Shaping a nanobody to a DUF3791 domain-containing protein

A surface that mixes acidic and oily side chains poses a chemical problem: a binder must cover the nonpolar groups without stranding the carboxylates away from water or a hydrogen-bond partner. The helices and loops of this site, on a DUF3791 domain-containing protein from Eubacteriales, presented such a mixture. All structures and binding changes here came from computational modelling of the interface, not from measurement.

Target sequence: MEANKILLQSLYKKIILEFSIRTGKDLEESMNYFYTSQIYELISEGVSDLHCRGAKYLAEELMLEEGFIEHKGFLK

Starting nanobody: QVQLQESGGGLVQAGGSLRLSCAASGSSGPIYGMGWYRQAPGKQREFVAISLPLLELYAGSVKGRFTISRDNAKNTVYLQMNSLEPEDTAVYYCNVKARRTKYWGQGTQVTVSA

Modelled complex:
């Protein structure tokens, strides 16, 4: 069974939308950030179960990758 | 220009352990992902493990046996490989993403004998 391409595309759209909302970048710029990112590469290659993570979580990873937020420690 | 220095490979008997290290130097900006890929003779390069800010990811074939860790102060990533099997024999490549550029190490040979 092929990986759910439709579900992956829906996930990608949700990540891009969340990134756009949180960073203030428009959708075109947000798409460029996502599709050139390491997080997209890992998801598209099927690494672990990364595609099962939430879009908000993955958008936060993208924001960390691009330097829009800092990882201030994983302490809660 | 980021430079990667890998070490820790070698020959080990099945069931043994090795620890790989990869030190990154020369980065003028933050490093996002630090990880490992491997390539066995006649096979395509495959993902092994990567350390991201929020999580660590592993290939299914190594999960539970390999542990990735990093020391951000030294820009160094480590791969602790336990319970090694002959199928783990490969050249292991360090992979680092700094800003928008991926860098690859020269590779270190890991050979697991039966």
């Amino acid at each position: 069974m092929e990986a759910n391409k439709i579900l992956l595309q829906s996930l990608y759209k949700k990540i891009i939308l969340e990134f756009s909302i949180r960073t203030g970048k428009d959708l075109e710029e947000s798409m460029n950030y996502f599709y050139t990112s390491q997080i997209y590469e890992l998801i598209s290659e099927g690494v672990s179960d990364l595609h099962c993570r939430g879009a908000k979580y993955l958008a936060e990873e993208l924001m960390l990758e691009e330097g829009f937020i800092e990882h201030k420690g994983f302490l809660k | 220009q980021v430079q990667l220095q890998e070490s820790g490979g070698g020959l080990v008997q099945a069931g043994g352990s090795l620890r790989l290290s990869c030190a990154a130097s020369g980065s003028s900006g933050p490093i996002y992902g630090m990880g490992w890929y491997r390539q066995a003779p006649g096979k395509q390069r495959e993902f092994v493990a990567i350390s991201l800010p929020l999580l660590e990811l592993y290939a299914g074939s190594v999960k539970g046996r390999f542990t990735i860790s990093r020391d951000n102060a030294k820009n160094t990533v480590y791969l602790q490989m336990n319970s090694l099997e002959p199928e783990d024999t490969a050249v292991y490549y360090c992979n680092v993403k700094a800003r928008r550029t991926k860098y690859w190490g020269q590779g270190t040979q890991v050979t697991v004998s039966a």

Numbering runs sequentially along each chain rather than by an antibody scheme. Initially, the binder's CDR2 lay against a largely nonpolar patch that included target Leu42, Val47, Leu50, Tyr57 and Leu64, while CDR3 paired basic side chains with target Glu41, Glu65 and Glu66. Each trial mutated the parent sequence, meaning the best design up to that point.

In silico, the affinity of the CDR3 variant Lys97Asp/Arg100Leu declined relative to the parent sequence. Lys97 had formed a salt bridge with target Glu65, and Arg100 another with Glu66. The variant could not be placed reliably, plausibly because it removed both pairings and brought an acid toward an acidic surface.

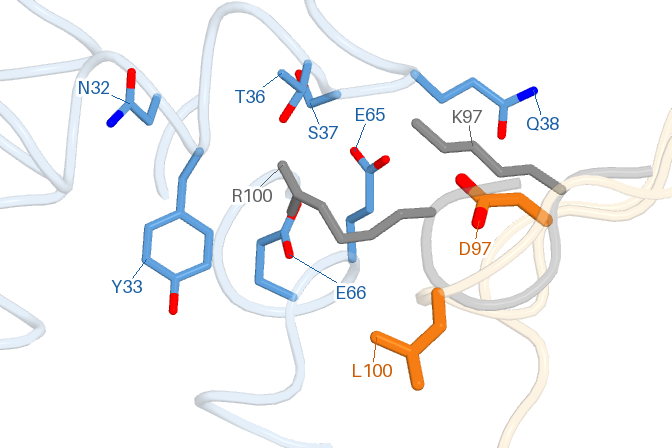
Lys97Asp and Arg100Leu near target Thr36, Gln38, Glu65 and Glu66, with old side chains gray, new ones orange and target residues blue. The close-ups each come from a single predicted structure, whose polar contacts are dashed; the text follows the consensus of the predictions, so the two can differ.

The next trial combined Tyr32Glu in CDR1 with Tyr58Trp in CDR2, and predicted affinity was lowered. Tyr32 had rested against target Gln38, Leu64 and Glu65 and hydrogen-bonded to Glu61, whereas Tyr58 only grazed target Ser48. No dependable binding mode emerged; repulsion between the new glutamate and the target's acids was a likely contributor.

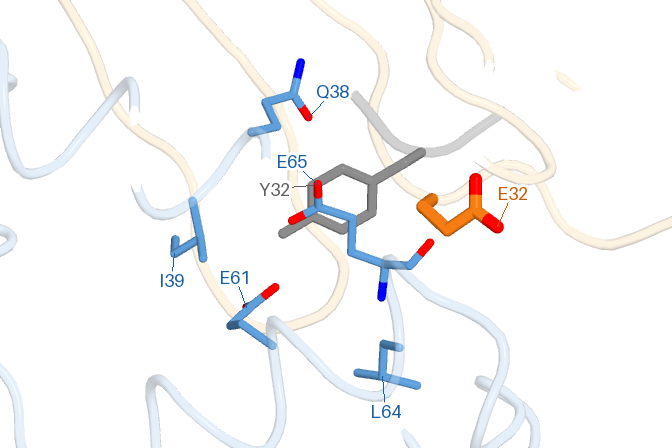
Tyr32Glu near target Gln38, Glu61, Leu64 and Glu65.

The Tyr32Asp/Pro53Glu mutant was expected to bind less avidly than the parent sequence. Pro53, in CDR2, had packed against target Leu64 and His71. Again the binder's position was uncertain, consistent with acids being poor substitutes for rings in this region.

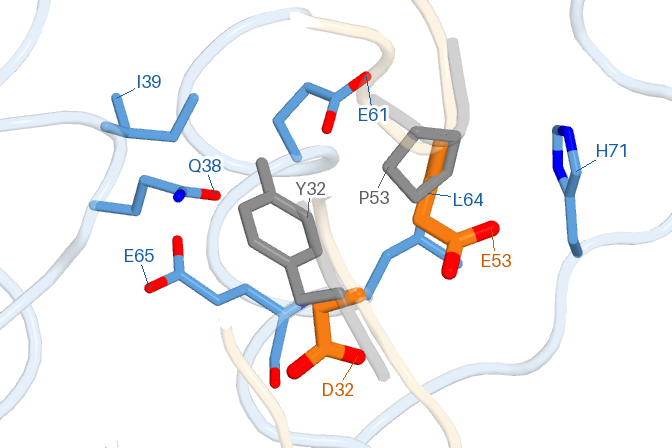
Tyr32Asp and Pro53Glu near target Glu61, Leu64, Glu65 and His71.

With Pro30Arg in CDR1 and Leu55Met in CDR2, computed affinity improved over the parent sequence. Pro30 had made no lasting contact, but arginine hydrogen-bonded to the backbone of target Leu64, Glu65 and Glu66, at a helix end where exposed carbonyls typically welcome a cation. The flexible methionine kept leucine's contact with target Tyr57 and also reached Leu50 and Glu61. Binder framework residues Arg70 and Asn72 additionally met target Phe74. Both mutations were carried forward, their separate contributions unresolved.

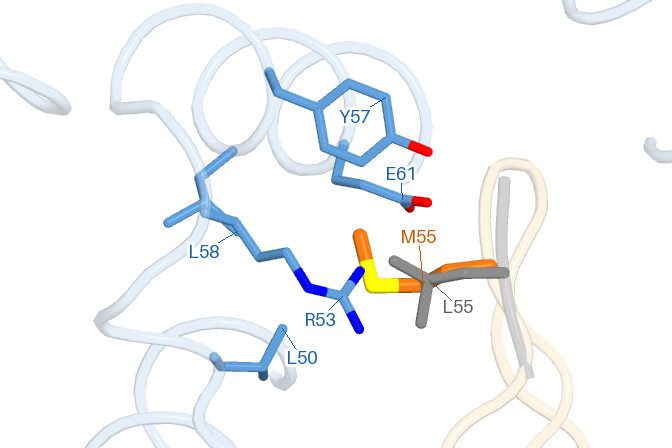
Leu55Met among target Leu50, Tyr57, Leu58 and Glu61.

For the CDR2 pair Leu57Gln and Tyr58Ser, modelled affinity was lowered. Gln57 gained hydrogen bonds to target Asp49 but lost leucine's packing on Val47, while Ser58 gave up a backbone hydrogen bond to target Ser48. The new polar contacts apparently did not repay these losses.

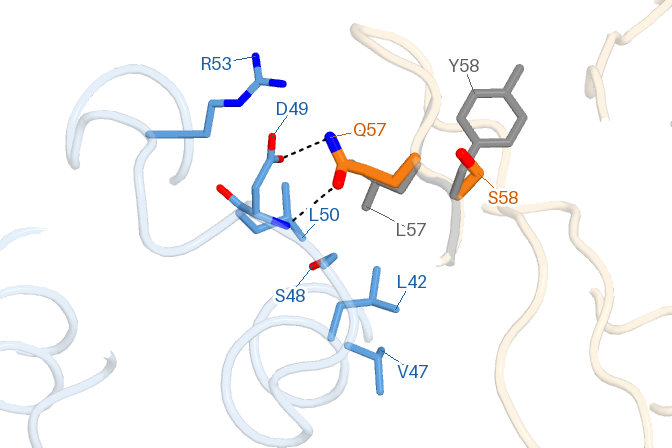
Leu57Gln and Tyr58Ser near target Val47, Ser48, Asp49 and Leu50.

The Arg30Gln/Leu54Phe mutant was predicted to bind less avidly than the parent sequence. Of arginine's backbone partners, glutamine retained only target Leu64. In CDR2, Leu54 had nestled against target Tyr57, Glu60 and Glu61 and made backbone hydrogen bonds there; phenylalanine kept just the contacts with Leu64 and His71, suggesting that its ring fitted poorly.

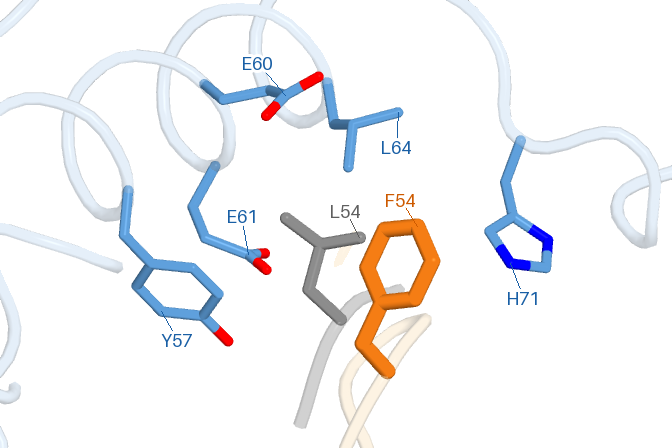
Leu54Phe near target Tyr57, Glu60, Glu61, Leu64 and His71.

In silico, the Pro53Tyr/Leu57Tyr variant's affinity fell far below that of the parent sequence. Pro53 had fitted against target Leu64, His71 and Phe74, and Leu57 against Val47, Ser48 and Leu50. No convincing complex was obtained, perhaps because tyrosine was too bulky at one or both positions.

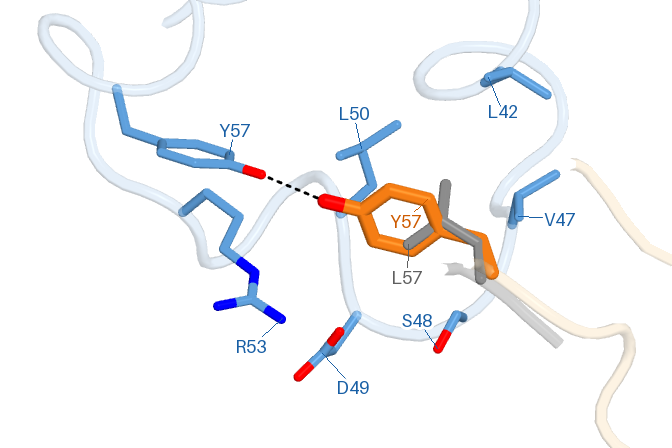
Leu57Tyr near target Val47, Ser48 and Leu50.

When Arg30Gln was paired with Pro53Glu, predicted affinity was lowered. Glutamine again bonded only to the backbone of target Leu64. Glu53 made a backbone hydrogen bond to target His71 but no longer packed on it or on Phe74, and the framework also lost touch with Phe74.

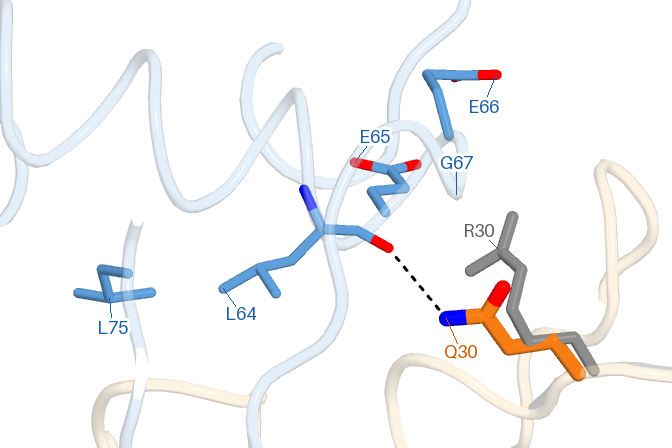
Arg30Gln near target Leu64, Glu65, Glu66, Gly67 and Leu75.

The mutant carrying Gly33Ser in CDR1 and Lys102Tyr in CDR3 was expected to bind more avidly than the parent sequence. Serine added a hydrogen bond to target Gln38, which glycine had merely brushed. Tyrosine exchanged lysine's salt bridge with target Glu41 for a hydrogen bond and laid its ring against Gln38, although binder Tyr32 lost its own contact there. Closer engagement of this glutamine probably helped, and both mutations were retained.

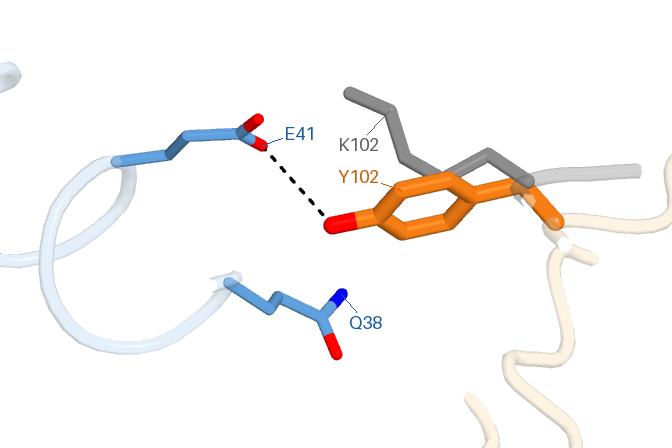
Lys102Tyr beside target Gln38 and Glu41.

The computed affinity of the Arg30Pro/Pro53Glu variant declined relative to the parent sequence. Restoring proline at position 30 removed the hydrogen bonds to the backbone of target Leu64 and Glu65. Glu53 gained a backbone hydrogen bond to target Glu61 but again forfeited packing on His71 and Phe74.

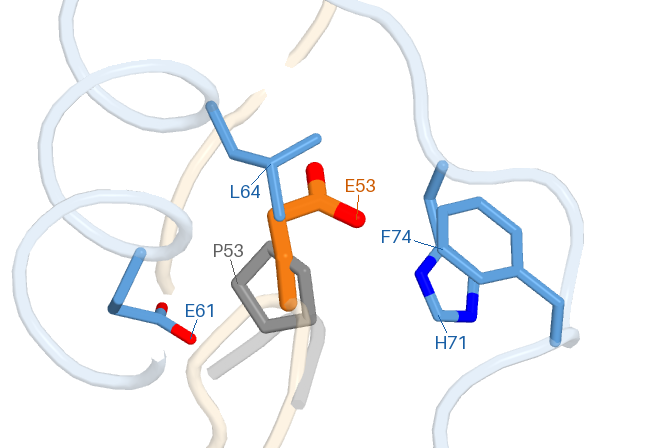
Pro53Glu near target Glu61, Leu64, His71 and Phe74.

Another trial joined Leu54Pro with Tyr102Phe, and modelled affinity was lowered. Proline, which has no backbone amide hydrogen to donate, kept none of Leu54's contacts, and neighboring Pro53 slipped off target Leu64 and His71. Phe102 still packed on target Gln38 but lacked the hydroxyl needed to bond with Glu41.

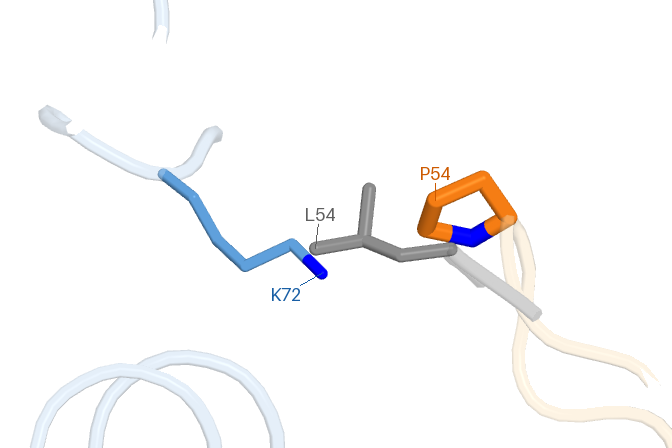
Leu54Pro with target Lys72, showing the old binder superimposed on the new pose.

The Arg30Gly/Leu57Trp mutant was predicted to bind far less avidly than the parent sequence. Glycine abandoned arginine's bonds to the target backbone. Tryptophan touched target Leu50 but missed Val47 and Ser48, and binder Tyr58 lost its backbone bond to Ser48. Like tyrosine earlier, the large ring seemed ill suited to position 57.

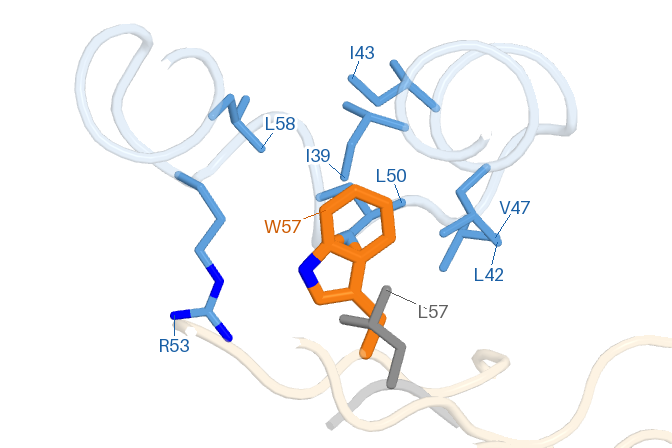
Leu57Trp near target Leu42, Val47, Leu50 and Arg53.

In silico, the Pro53Ile/Arg99Gly variant's affinity improved over the parent sequence. Isoleucine preserved proline's packing on target Leu64, His71 and Phe74 and added a backbone hydrogen bond to Glu61. Glu53 had made that bond too, so the benefit may have lain in combining it with nonpolar packing. In CDR3, Arg99 had scarcely reached target Glu65, and glycine made no stable contact, so the contacts did not reveal its role. Both mutations entered the parent sequence.

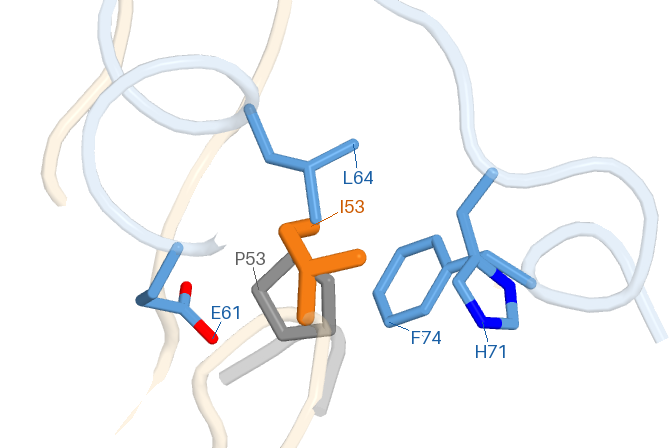
Pro53Ile among target Glu61, Leu64, His71 and Phe74.

With Met55Gly and Tyr102Lys, predicted affinity was sharply lowered. Glycine only skimmed the target where methionine had covered Leu50, Tyr57 and Glu61, and binder Leu54 lost its backbone bond to that tyrosine. Lys102 recovered the salt bridge with target Glu41 but surrendered the packing on Gln38.

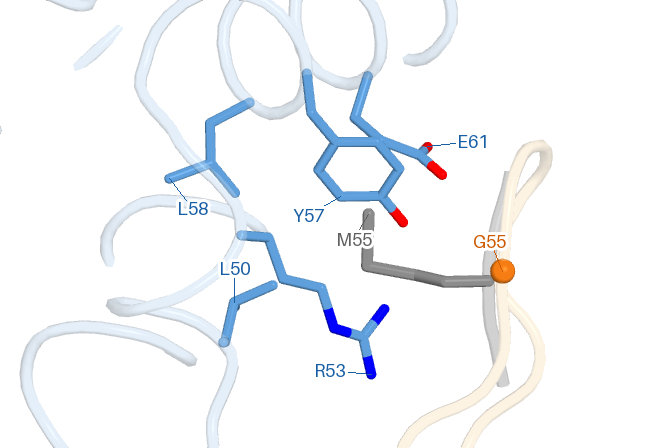
Met55Gly near target Leu50, Arg53, Tyr57 and Glu61.

The Ile53Pro/Tyr102Leu mutant was expected to bind less avidly than the parent sequence. Proline kept isoleucine's packing partners but could not donate the backbone hydrogen bond to target Glu61. Leucine lost tyrosine's bond to target Glu41 and hardly reached Gln38, so either mutation could have been responsible.

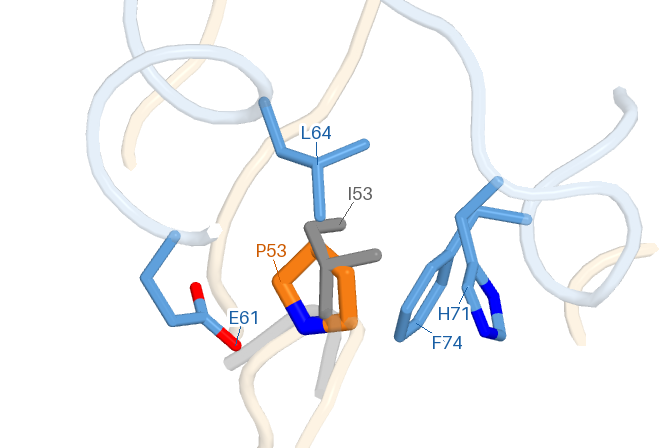
Ile53Pro among target Glu61, Leu64, His71 and Phe74.

The computed affinity of the CDR2 variant Leu52Gly/Met55Asn dropped far below that of the parent sequence. Leu52 had packed on target Leu42 and Glu61, and Met55 on Leu50, Tyr57 and Glu61. Neither replacement held a contact and the binder shifted, suggesting that nonpolar bulk here had anchored the loop.

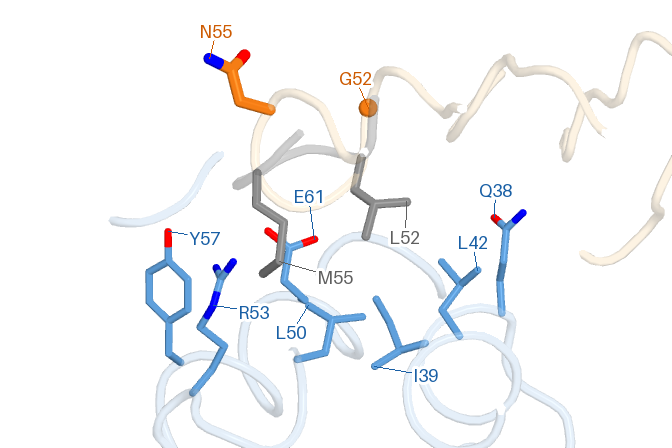
Met55Asn and Leu52Gly near target Leu42, Leu50, Tyr57 and Glu61.

The best design overall carried Pro30Arg, Gly33Ser, Pro53Ile, Leu55Met, Arg99Gly and Lys102Tyr. It was predicted to bind far better than the starting nanobody, with moderate confidence in the modelled interface.

Final nanobody: QVQLQESGGGLVQAGGSLRLSCAASGSSGRIYSMGWYRQAPGKQREFVAISLILMELYAGSVKGRFTISRDNAKNTVYLQMNSLEPEDTAVYYCNVKAGRTYYWGQGTQVTVSA

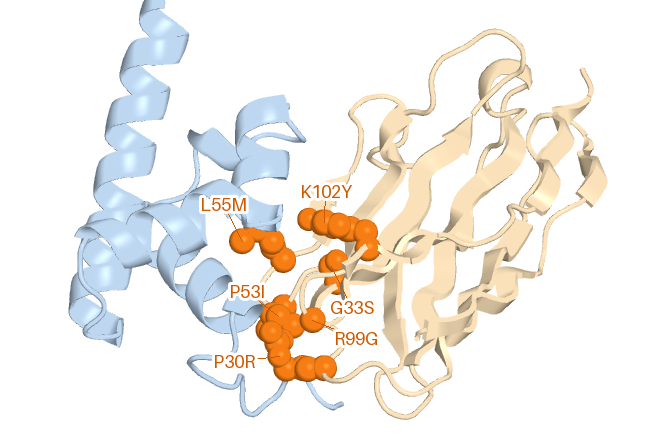
The whole final complex, with the target pale blue, the binder pale orange and side chains that differ from the start as orange spheres.

Because mutations were tried in pairs, preferences at single positions remained inferences. The predictions favored an aliphatic CDR2 core of Leu52, Ile53, Leu54, Met55 and Leu57, spread from target Leu42, Val47 and Leu50 across to Leu64, His71 and Phe74, with backbone amides free at 53 and 54 to bond with target Glu61. Around it, they favored hydrogen-bond donors and cations: Arg30 for the target's helix end, Tyr32 for Glu61, Ser33 and Tyr102 for Gln38 and Glu41, and Lys97 and Arg100 for Glu65 and Glu66. They disfavored acids at binder positions 32, 53 and 97, aromatic rings at 53, 54 and 57, proline at 54, and small or polar replacements within the CDR2 core.